Replacements in a minibinder against ribosomal protein L27

The target is ribosomal protein L27 from Hexamitinae: MSIFKSNTVCLILQGRHAGKKCVVVEAHDNLVTVVGIASFPRVIRTNMNQKQAERRSKLATFIKVYHAIHLMPTRYSHKQAFSAAVNSKSLKEANLKKAALATVQTKLQEEYIQGSDSWLFKKLPF

The starting minibinder is: GITKRDRRNFKELKIQYAIYKVAKEFGAQEKYLKLEKRKIYKLIKILEKRGIKKYEKFIEKVKKDINA

Predicted starting complex, target first:
């Protein structure tokens, strides 16, 4: 049985996103599908128009499959489930993956803007 | 002088040390803490062989913290 239950918040230990946080969508054997935050919104300057400010206010998100050894599970869970949008089938087909990525970004962005206190959104000290 | 690989290794040390600190804070299982410590020691060994004065203070801070 995998200790990577759906909605578990994990730290990424290796690779391009090392040090970043993610949420487990599903786990199968040693492969764990996650949704993560690549970067938080940047500072908005007073000289920016509304369109520039909107782009900088957006979370950058990602979907990736990790080997279990590259993730550290935490005791924290995230309420929003992504299993409907993100699964092994949707990740194999380019159009479905693009739609899944857009859905993930939209849902996480909405939670972030609403001021969610989820540990997923807590900036780490690095 | 300081190479691209030295900068990459030092950045990785900072990341793995931060992961270790966060993991201790939330009470991660000892097996994860041991694995992170091993990564950190390996990076420290690599960087110490390079003898870079600029990194020495941070490396000593990390060694003191993870050996406590």
């Amino acid at each position: 049985m995998s200790i990577f239950k759906s909605n578990t918040v994990c730290l990424i230990l290796q690779g391009r996103h090392a040090g970043k946080k993610c949420v487990v969508v599903e786990a199968h054997d040693n492969l764990v599908t996650v949704v993560g935050i690549a970067s938080f919104p940047r500072v908005i300057r007073t000289n920016m128009n509304q369109k520039q400010a909107e782009r900088r206010s957006k979370l950058a998100t990602f979907i990736k499959v990790y080997h279990a050894i590259h993730l550290m599970p935490t005791r924290y869970s995230h309420k929003q489930a992504f299993s409907a949008a993100v699964n092994s089938k949707s990740l194999k087909e380019a159009n479905l993956k693009k739609a899944a990525l857009a859905t993930v970004q939209t849902k996480l962005q909405e939670e972030y803007i609403q001021g969610s206190d989820s540990w997923l959104f807590k900036k780490l000290p690095f | 002088g300081i190479t691209k690989r030295d900068r990459r290794n030092f950045k990785e040390l900072k990341i793995q040390y931060a992961i270790y600190k966060v993991a201790k804070e939330f009470g991660a299982q000892e097996k994860y803490l041991k694995l992170e410590k091993r990564k950190i020691y390996k990076l420290i060994k690599i960087l110490e062989k390079r003898g870079i004065k600029k990194y020495e203070k941070f490396i000593e801070k990390v060694k003191k913290d993870i050996n406590a």

All structures and binding outcomes here are computed predictions, with no experiment behind them.

1. Y32K/K39R/K63L changes the binder's Tyr32, which rests on target Met72 and Pro73, Lys39, which hydrogen-bonds to the target's Leu13 backbone, and Lys63, which has no steady contact. How does this candidate compare with the parent sequence (the best design so far, here the starting one)? Its predicted affinity falls far short. No reliable pose emerges, but putting a charge where a ring covered nonpolar residues is a plausible cost.

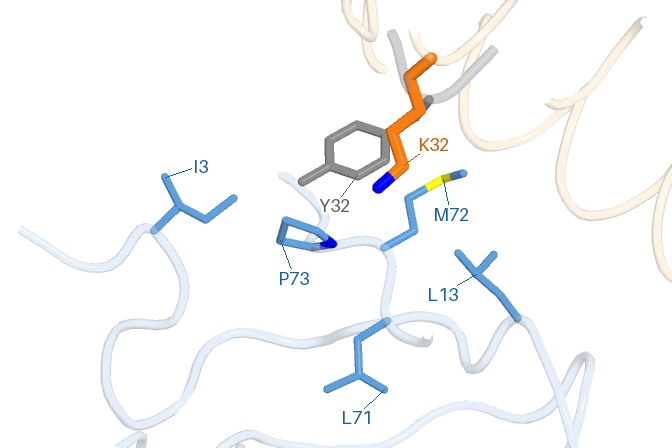
Y32K near target Met72 and Pro73, with the old side chain gray, the new one orange and target residues blue. Only one of the repeated predictions is pictured each time, with dashes for its possible hydrogen bonds; some don't hold up in repeat predictions, and the text doesn't count them.

2. In helix 1, Ile15 touches target Ala18 and Ala23 touches target Met72, as does Tyr32 of helix 2. Does I15T/A23Q/Y32E hold the target more firmly? No, less firmly, by prediction. The pose is uncertain, though all three replacements bring polar groups to nonpolar contacts, which probably hurts.

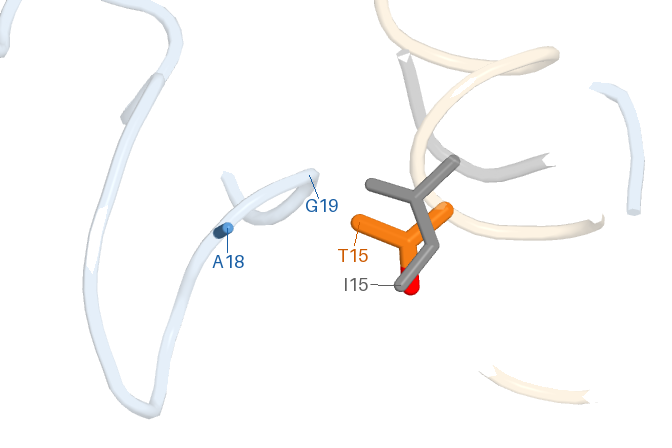
I15T beside target Ala18 and Gly19.

3. Ile15 meets target Ala18, Glu36 meets target Met72, and Phe26 lies against target Leu11, Met72 and Thr74, with a backbone hydrogen bond to Arg75. Does I15R/F26Y/E36Y help or harm? It harms predicted binding. With no dependable pose, burial of the new charge or of a hydroxyl is only a possible explanation.

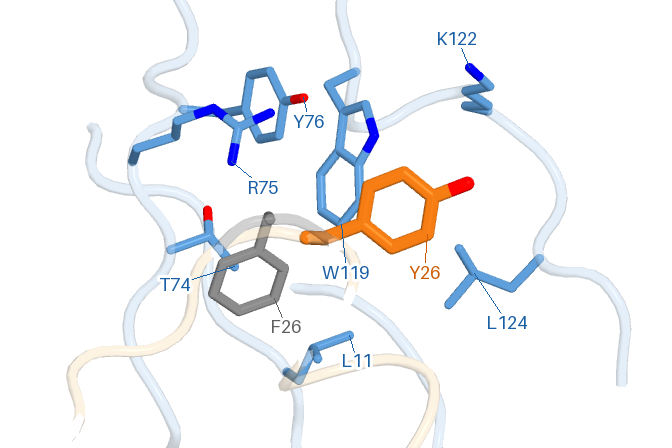
F26Y among target Leu11, Thr74, Arg75 and Tyr76.

4. Gln16 and Lys39 both hydrogen-bond to the target's Leu13 backbone, while Ile19 sits on target Leu13 and Gly19. What is the net effect of Q16Y/I19V/K39I? A large predicted loss. The binder finds no convincing placement, perhaps because isoleucine's side chain cannot donate a hydrogen bond and valine fills less space.

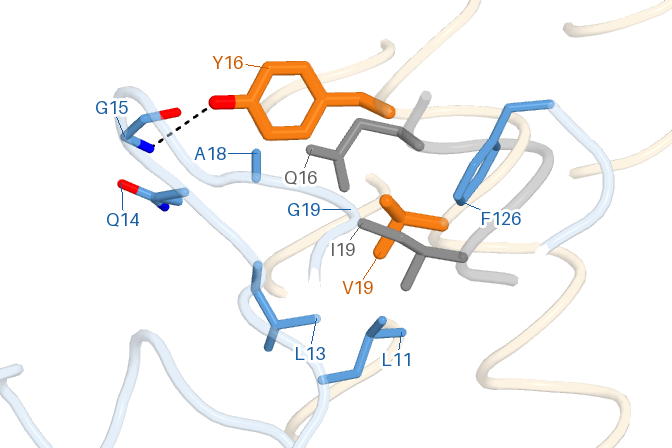
I19V and Q16Y near target Leu13, Ala18 and Gly19.

5. Does I15K/Q16N/K39G, which replaces the contact with target Ala18 and both partners of the target's Leu13 backbone, improve or spoil binding? It is predicted to spoil it badly, leaving the pose unresolved. Asparagine may be too short to reach that backbone, and glycine has no side chain to offer.

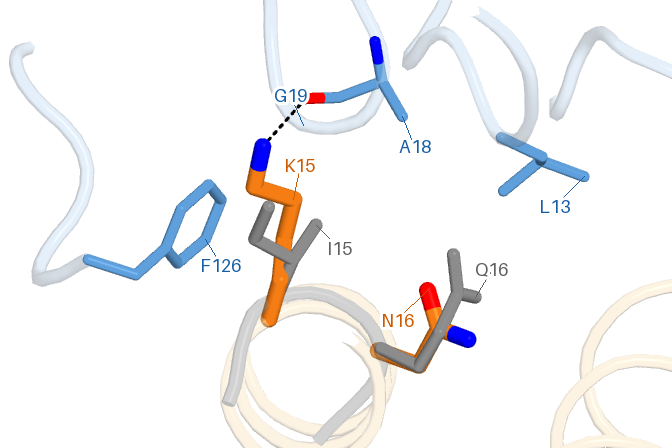
I15K and Q16N near target Leu13, Ala18 and Phe126.

6. Lys11 has no steady contact, Phe26 lies on target Leu11, Met72 and Thr74, and the loop's Ala28 grazes target Met72. How does K11R/F26M/A28Q compare? It outperforms the parent sequence in predicted affinity and is carried forward. In a shifted pose, Met26 meets target Thr74, Arg75 and Tyr76, Arg11 brushes target Arg16, and Gln28 has no steady partner. The binder's Glu25 gains a backbone bond to target Arg75, while Gln16 loses its bond. Flexible methionine may suit this surface, but no replacement can take sole credit.

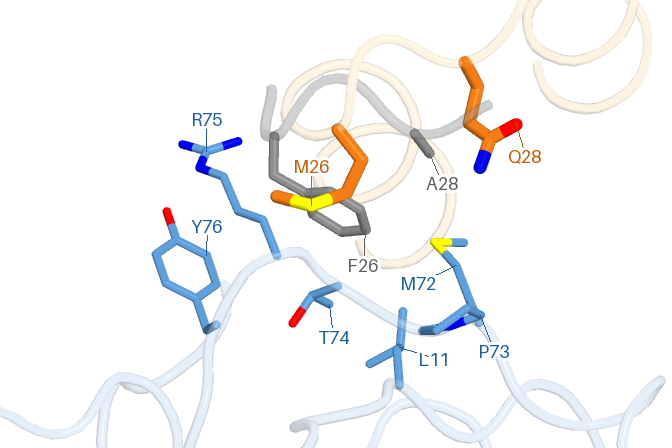
F26M and A28Q near target Met72, Thr74, Arg75 and Tyr76.

7. Tyr41, in helix 2, makes no steady contact with the target. Does Y41R give a firmer hold? Yes, the predicted hold is firmer, and this becomes the parent sequence. Arg41 has no steady contact either, yet the pose shifts: Gln16 regains its bond to target Leu13, Ile19 returns to target Gly19 and Met26 reaches target Trp119, while Glu25's bond goes. The effect seems indirect, and the contacts do not show its cause.

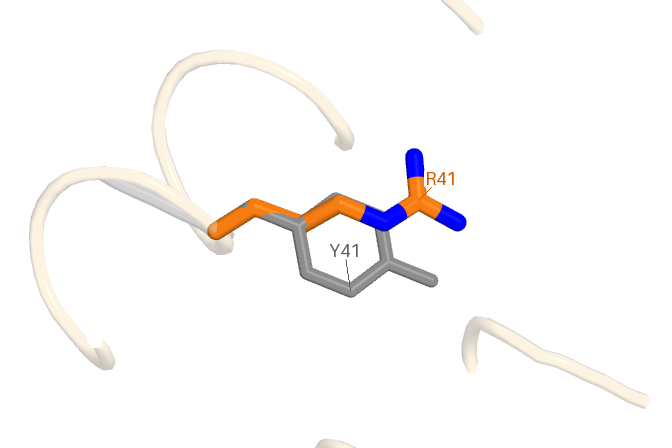
Y41R, with the old binder laid onto the new pose and no target residue close enough to draw.

8. Ile19 sits in helix 1 against target Leu13 and Gly19. Does I19M help or harm? It harms predicted binding severely, and no trustworthy pose remains. Both residues are nonpolar, so shape probably matters: the shallow surface at a glycine may favor isoleucine's compact branch over a longer, floppier chain.

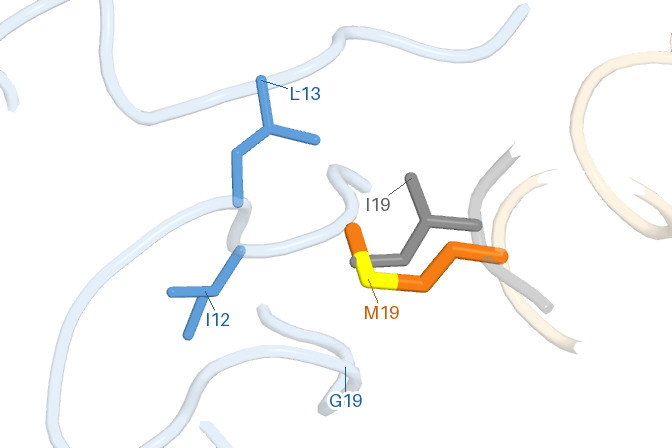
I19M beside target Ile12, Leu13 and Gly19.

9. Glu36 now only skims target Leu13, and Lys57 and Lys61 in helix 3 have no steady contacts. What is the net effect of E36L/K57E/K61E? A predicted gain, so all three are kept. Leu36 lightly touches target Leu13 and Met72, Ile19 adds target Met72, and Met26 leaves target Trp119. Leucine may suit this greasy edge, while the glutamates, still without contacts, may ease repulsion from a lysine-rich target. Their shares cannot be separated.

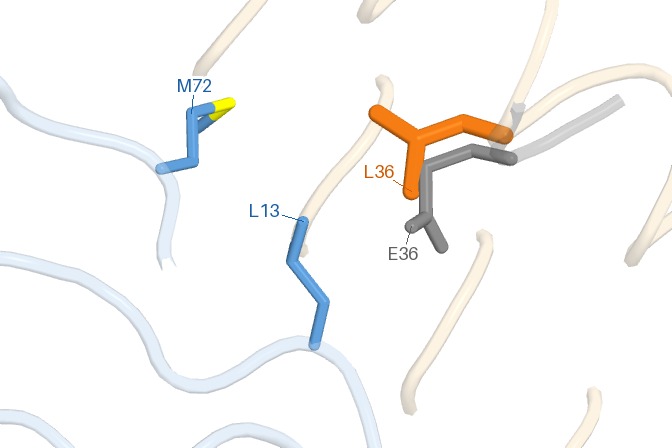
E36L beside target Leu13 and Met72.

10. Val22 nestles against target Leu11, Trp119 and Leu124, Met26 lies on target Thr74 and Tyr76, and Leu35 grazes target Leu13. Does V22A/M26S/L35K improve or spoil binding? It spoils predicted binding greatly. No pose is well defined, but the smaller side chains at 22 and 26 likely leave hydrophobic surface uncovered.

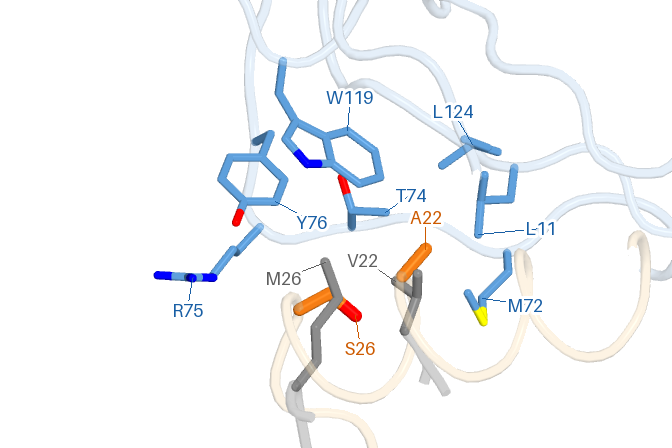
V22A and M26S near target Leu11, Tyr76, Trp119 and Leu124.

11. Tyr32 spans target Leu13, Met72 and Pro73, while Gln29 and Leu35 just brush target Ile3 and Leu13, respectively. How does Q29M/Y32M/L35Q compare? It falls far short in predicted affinity. Met32 keeps only target Met72, the other new residues have no steady contact, and Gln16 and Lys39 lose their bonds to target Leu13. The ring may help hold helix 2 in position.

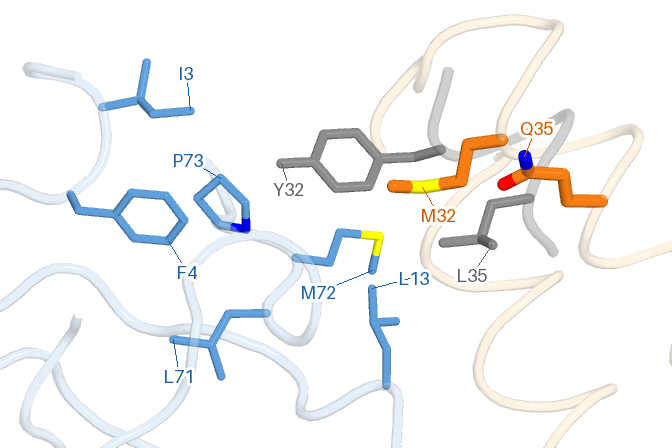
Y32M and L35Q near target Leu13, Met72 and Pro73.

12. Glu12 skims target Ala18, Val22 touches target Leu11, Trp119 and Leu124, and Met26 covers target Thr74 and Tyr76. Does E12Q/V22I/M26G bind more firmly? No, much less firmly in the model. Gln12 still skims Ala18, but Ile22 misses Trp119, Gly26 has no steady contact, and Lys39 loses its bond to target Leu13. Glycine probably leaves a gap and loosens the helix end.

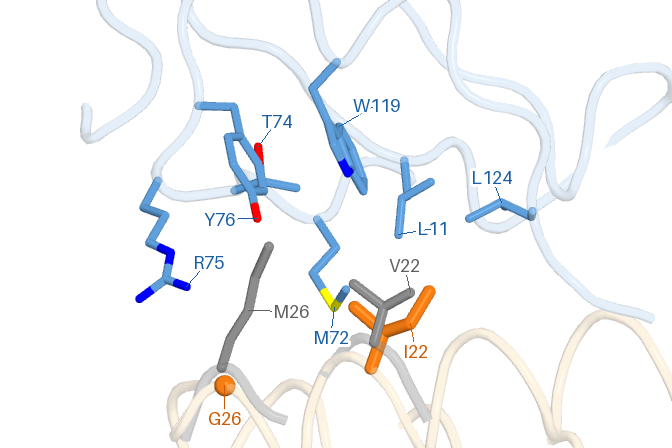
V22I and M26G near target Leu11, Thr74, Tyr76 and Trp119.

13. Gln16 bonds to the target's Leu13 backbone, Gln28 now touches target Met72 and bonds to the Pro73 backbone, and Tyr32 contacts all three. Does Q16F/Q28M/Y32D help or harm? It does great harm to predicted binding. Phe16 and Met28 lean on their predecessors' partners without hydrogen bonds, Asp32 makes no steady contact, and Lys39's backbone bond disappears. Nonpolar contact apparently fails to make up for these losses.

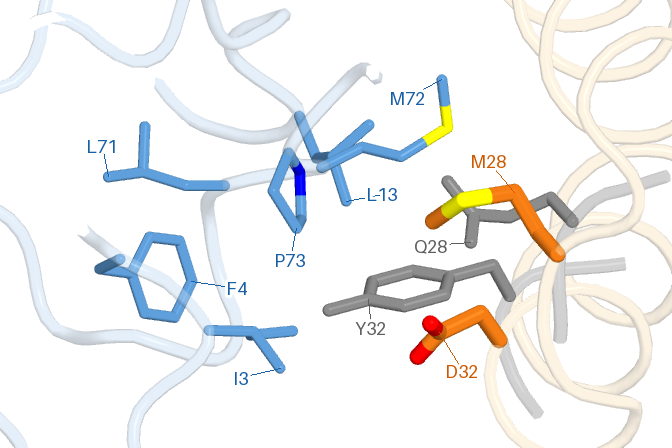
Y32D and Q28M near target Leu13, Met72 and Pro73.

14. Arg11 has no steady partner, Tyr32 covers target Leu13, Met72 and Pro73, and Lys39 hydrogen-bonds to target Leu13 and Gln14. What is the net effect of R11K/Y32I/K39P? A heavy predicted loss, with no credible pose. Proline cannot supply those bonds and may kink helix 2, and isoleucine lacks the ring's breadth.

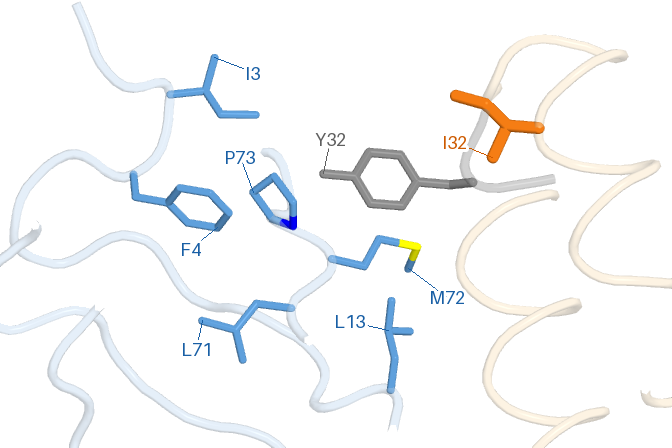
Y32I near target Leu13, Met72 and Pro73.

15. Val22 contacts target Leu11, Trp119 and Leu124, Ala23 rests on target Met72, and Lys39 bonds to target Leu13 and Gln14. Does V22I/A23G/K39R improve or spoil binding? The prediction is that it spoils it badly. Arg39 keeps both bonds and also lies against Gln14, but Ile22 again misses Trp119 and Gly23 only grazes Met72. The trouble therefore seems more likely to lie in helix 1.

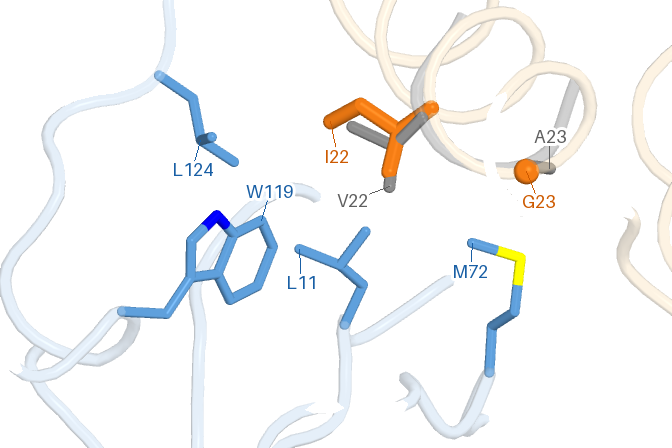
V22I and A23G near target Leu11, Met72, Trp119 and Leu124.

16. Leu35, in helix 2, makes only glancing contact with target Leu13. How does L35M compare with the parent sequence? Its predicted affinity is far lower. Met35 presses more fully on Leu13, but Tyr32 loses that contact, and the binder's Ala18 takes over from Ile15 at target Phe126. Methionine may displace better contacts, though these small changes hardly explain so large a drop.

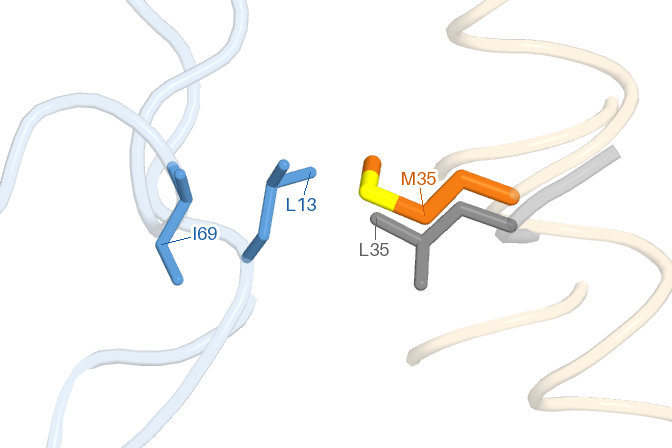
L35M beside target Leu13 and Ile69.

17. Ile15 lies on target Ala18 and Phe126, Met26 on target Thr74 and Tyr76, and Tyr32 on target Leu13, Met72 and Pro73. Does I15A/M26A/Y32M hold more firmly? No, the predicted hold is far weaker and the pose indeterminate. Trimming three separate contact points probably removes too much buried surface.

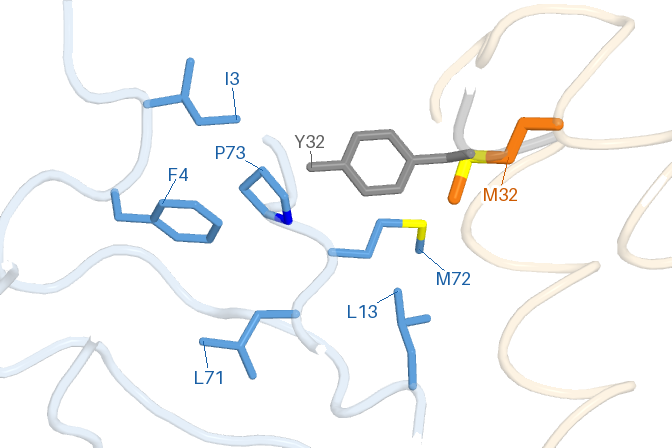
Y32M near target Leu13, Met72 and Pro73.

18. Tyr32 and, lightly, Leu36 touch target Leu13 and Met72, while Lys39 bonds to target Leu13 and Gln14. Does Y32W/L36Y/K39A help or harm? It harms predicted binding sharply. The pose shifts, Trp32 and Ala39 have no steady contacts, and Tyr36 just skims Met72. The binder's Glu25 gains bonds to target Arg75 and Tyr76, but Gln16 loses its own. The bulkier rings may not fit, and alanine cannot replace lysine's bonds.

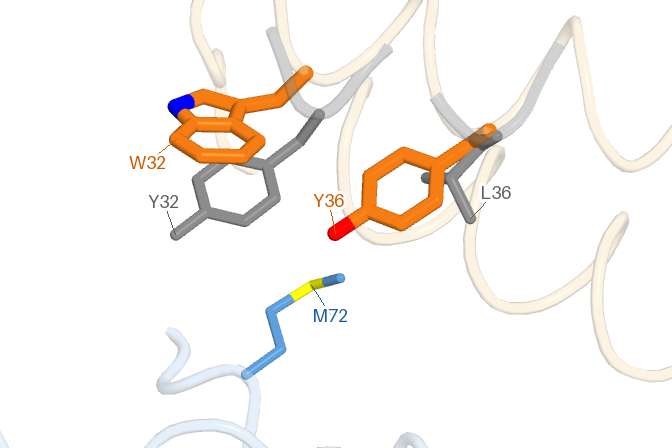
Y32W and L36Y near target Met72, with the old binder laid onto the new pose.

The best design overall is candidate 9, carrying K11R/F26M/A28Q/E36L/Y41R/K57E/K61E. It has a confidently modelled interface and is predicted to bind far better than the start.

Its sequence is: GITKRDRRNFRELKIQYAIYKVAKEMGQQEKYLKLLKRKIRKLIKILEKRGIKKYEEFIEEVKKDINA

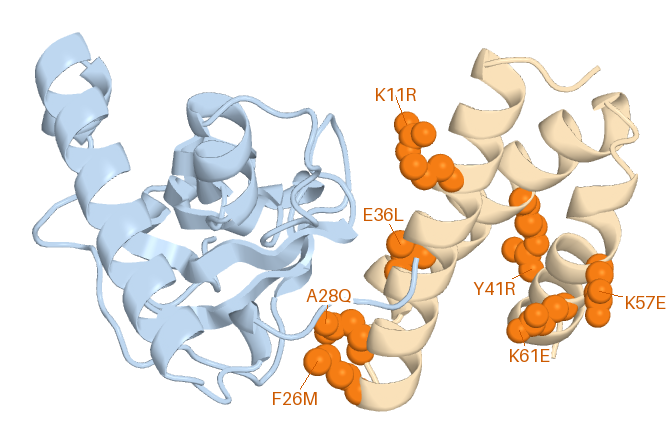
The final complex, with the target pale blue, the binder pale orange and side chains that differ from the start as orange spheres.

The predictions favor closely fitted nonpolar side chains along helix 1: Ile15 on target Ala18 and Phe126, Ile19 on target Leu13, Gly19 and Met72, Val22 on target Leu11, Trp119 and Leu124, Ala23 on target Met72, and Met26 on target Thr74 and Tyr76. From helix 2, they favor Tyr32 across target Leu13, Met72 and Pro73, with leucines at 35 and 36. Around this patch they favor hydrogen-bonding side chains that reach the target's backbone: Gln16 and Lys39 at Leu13, and Gln28 at Pro73. Arg41 helps from outside the interface.

They disfavor charged or undersized residues within the patch, loss of those hydrogen bonds, and even mild changes of shape. Only I19M and L35M are shown to hurt on their own; the other warnings rest on combined replacements.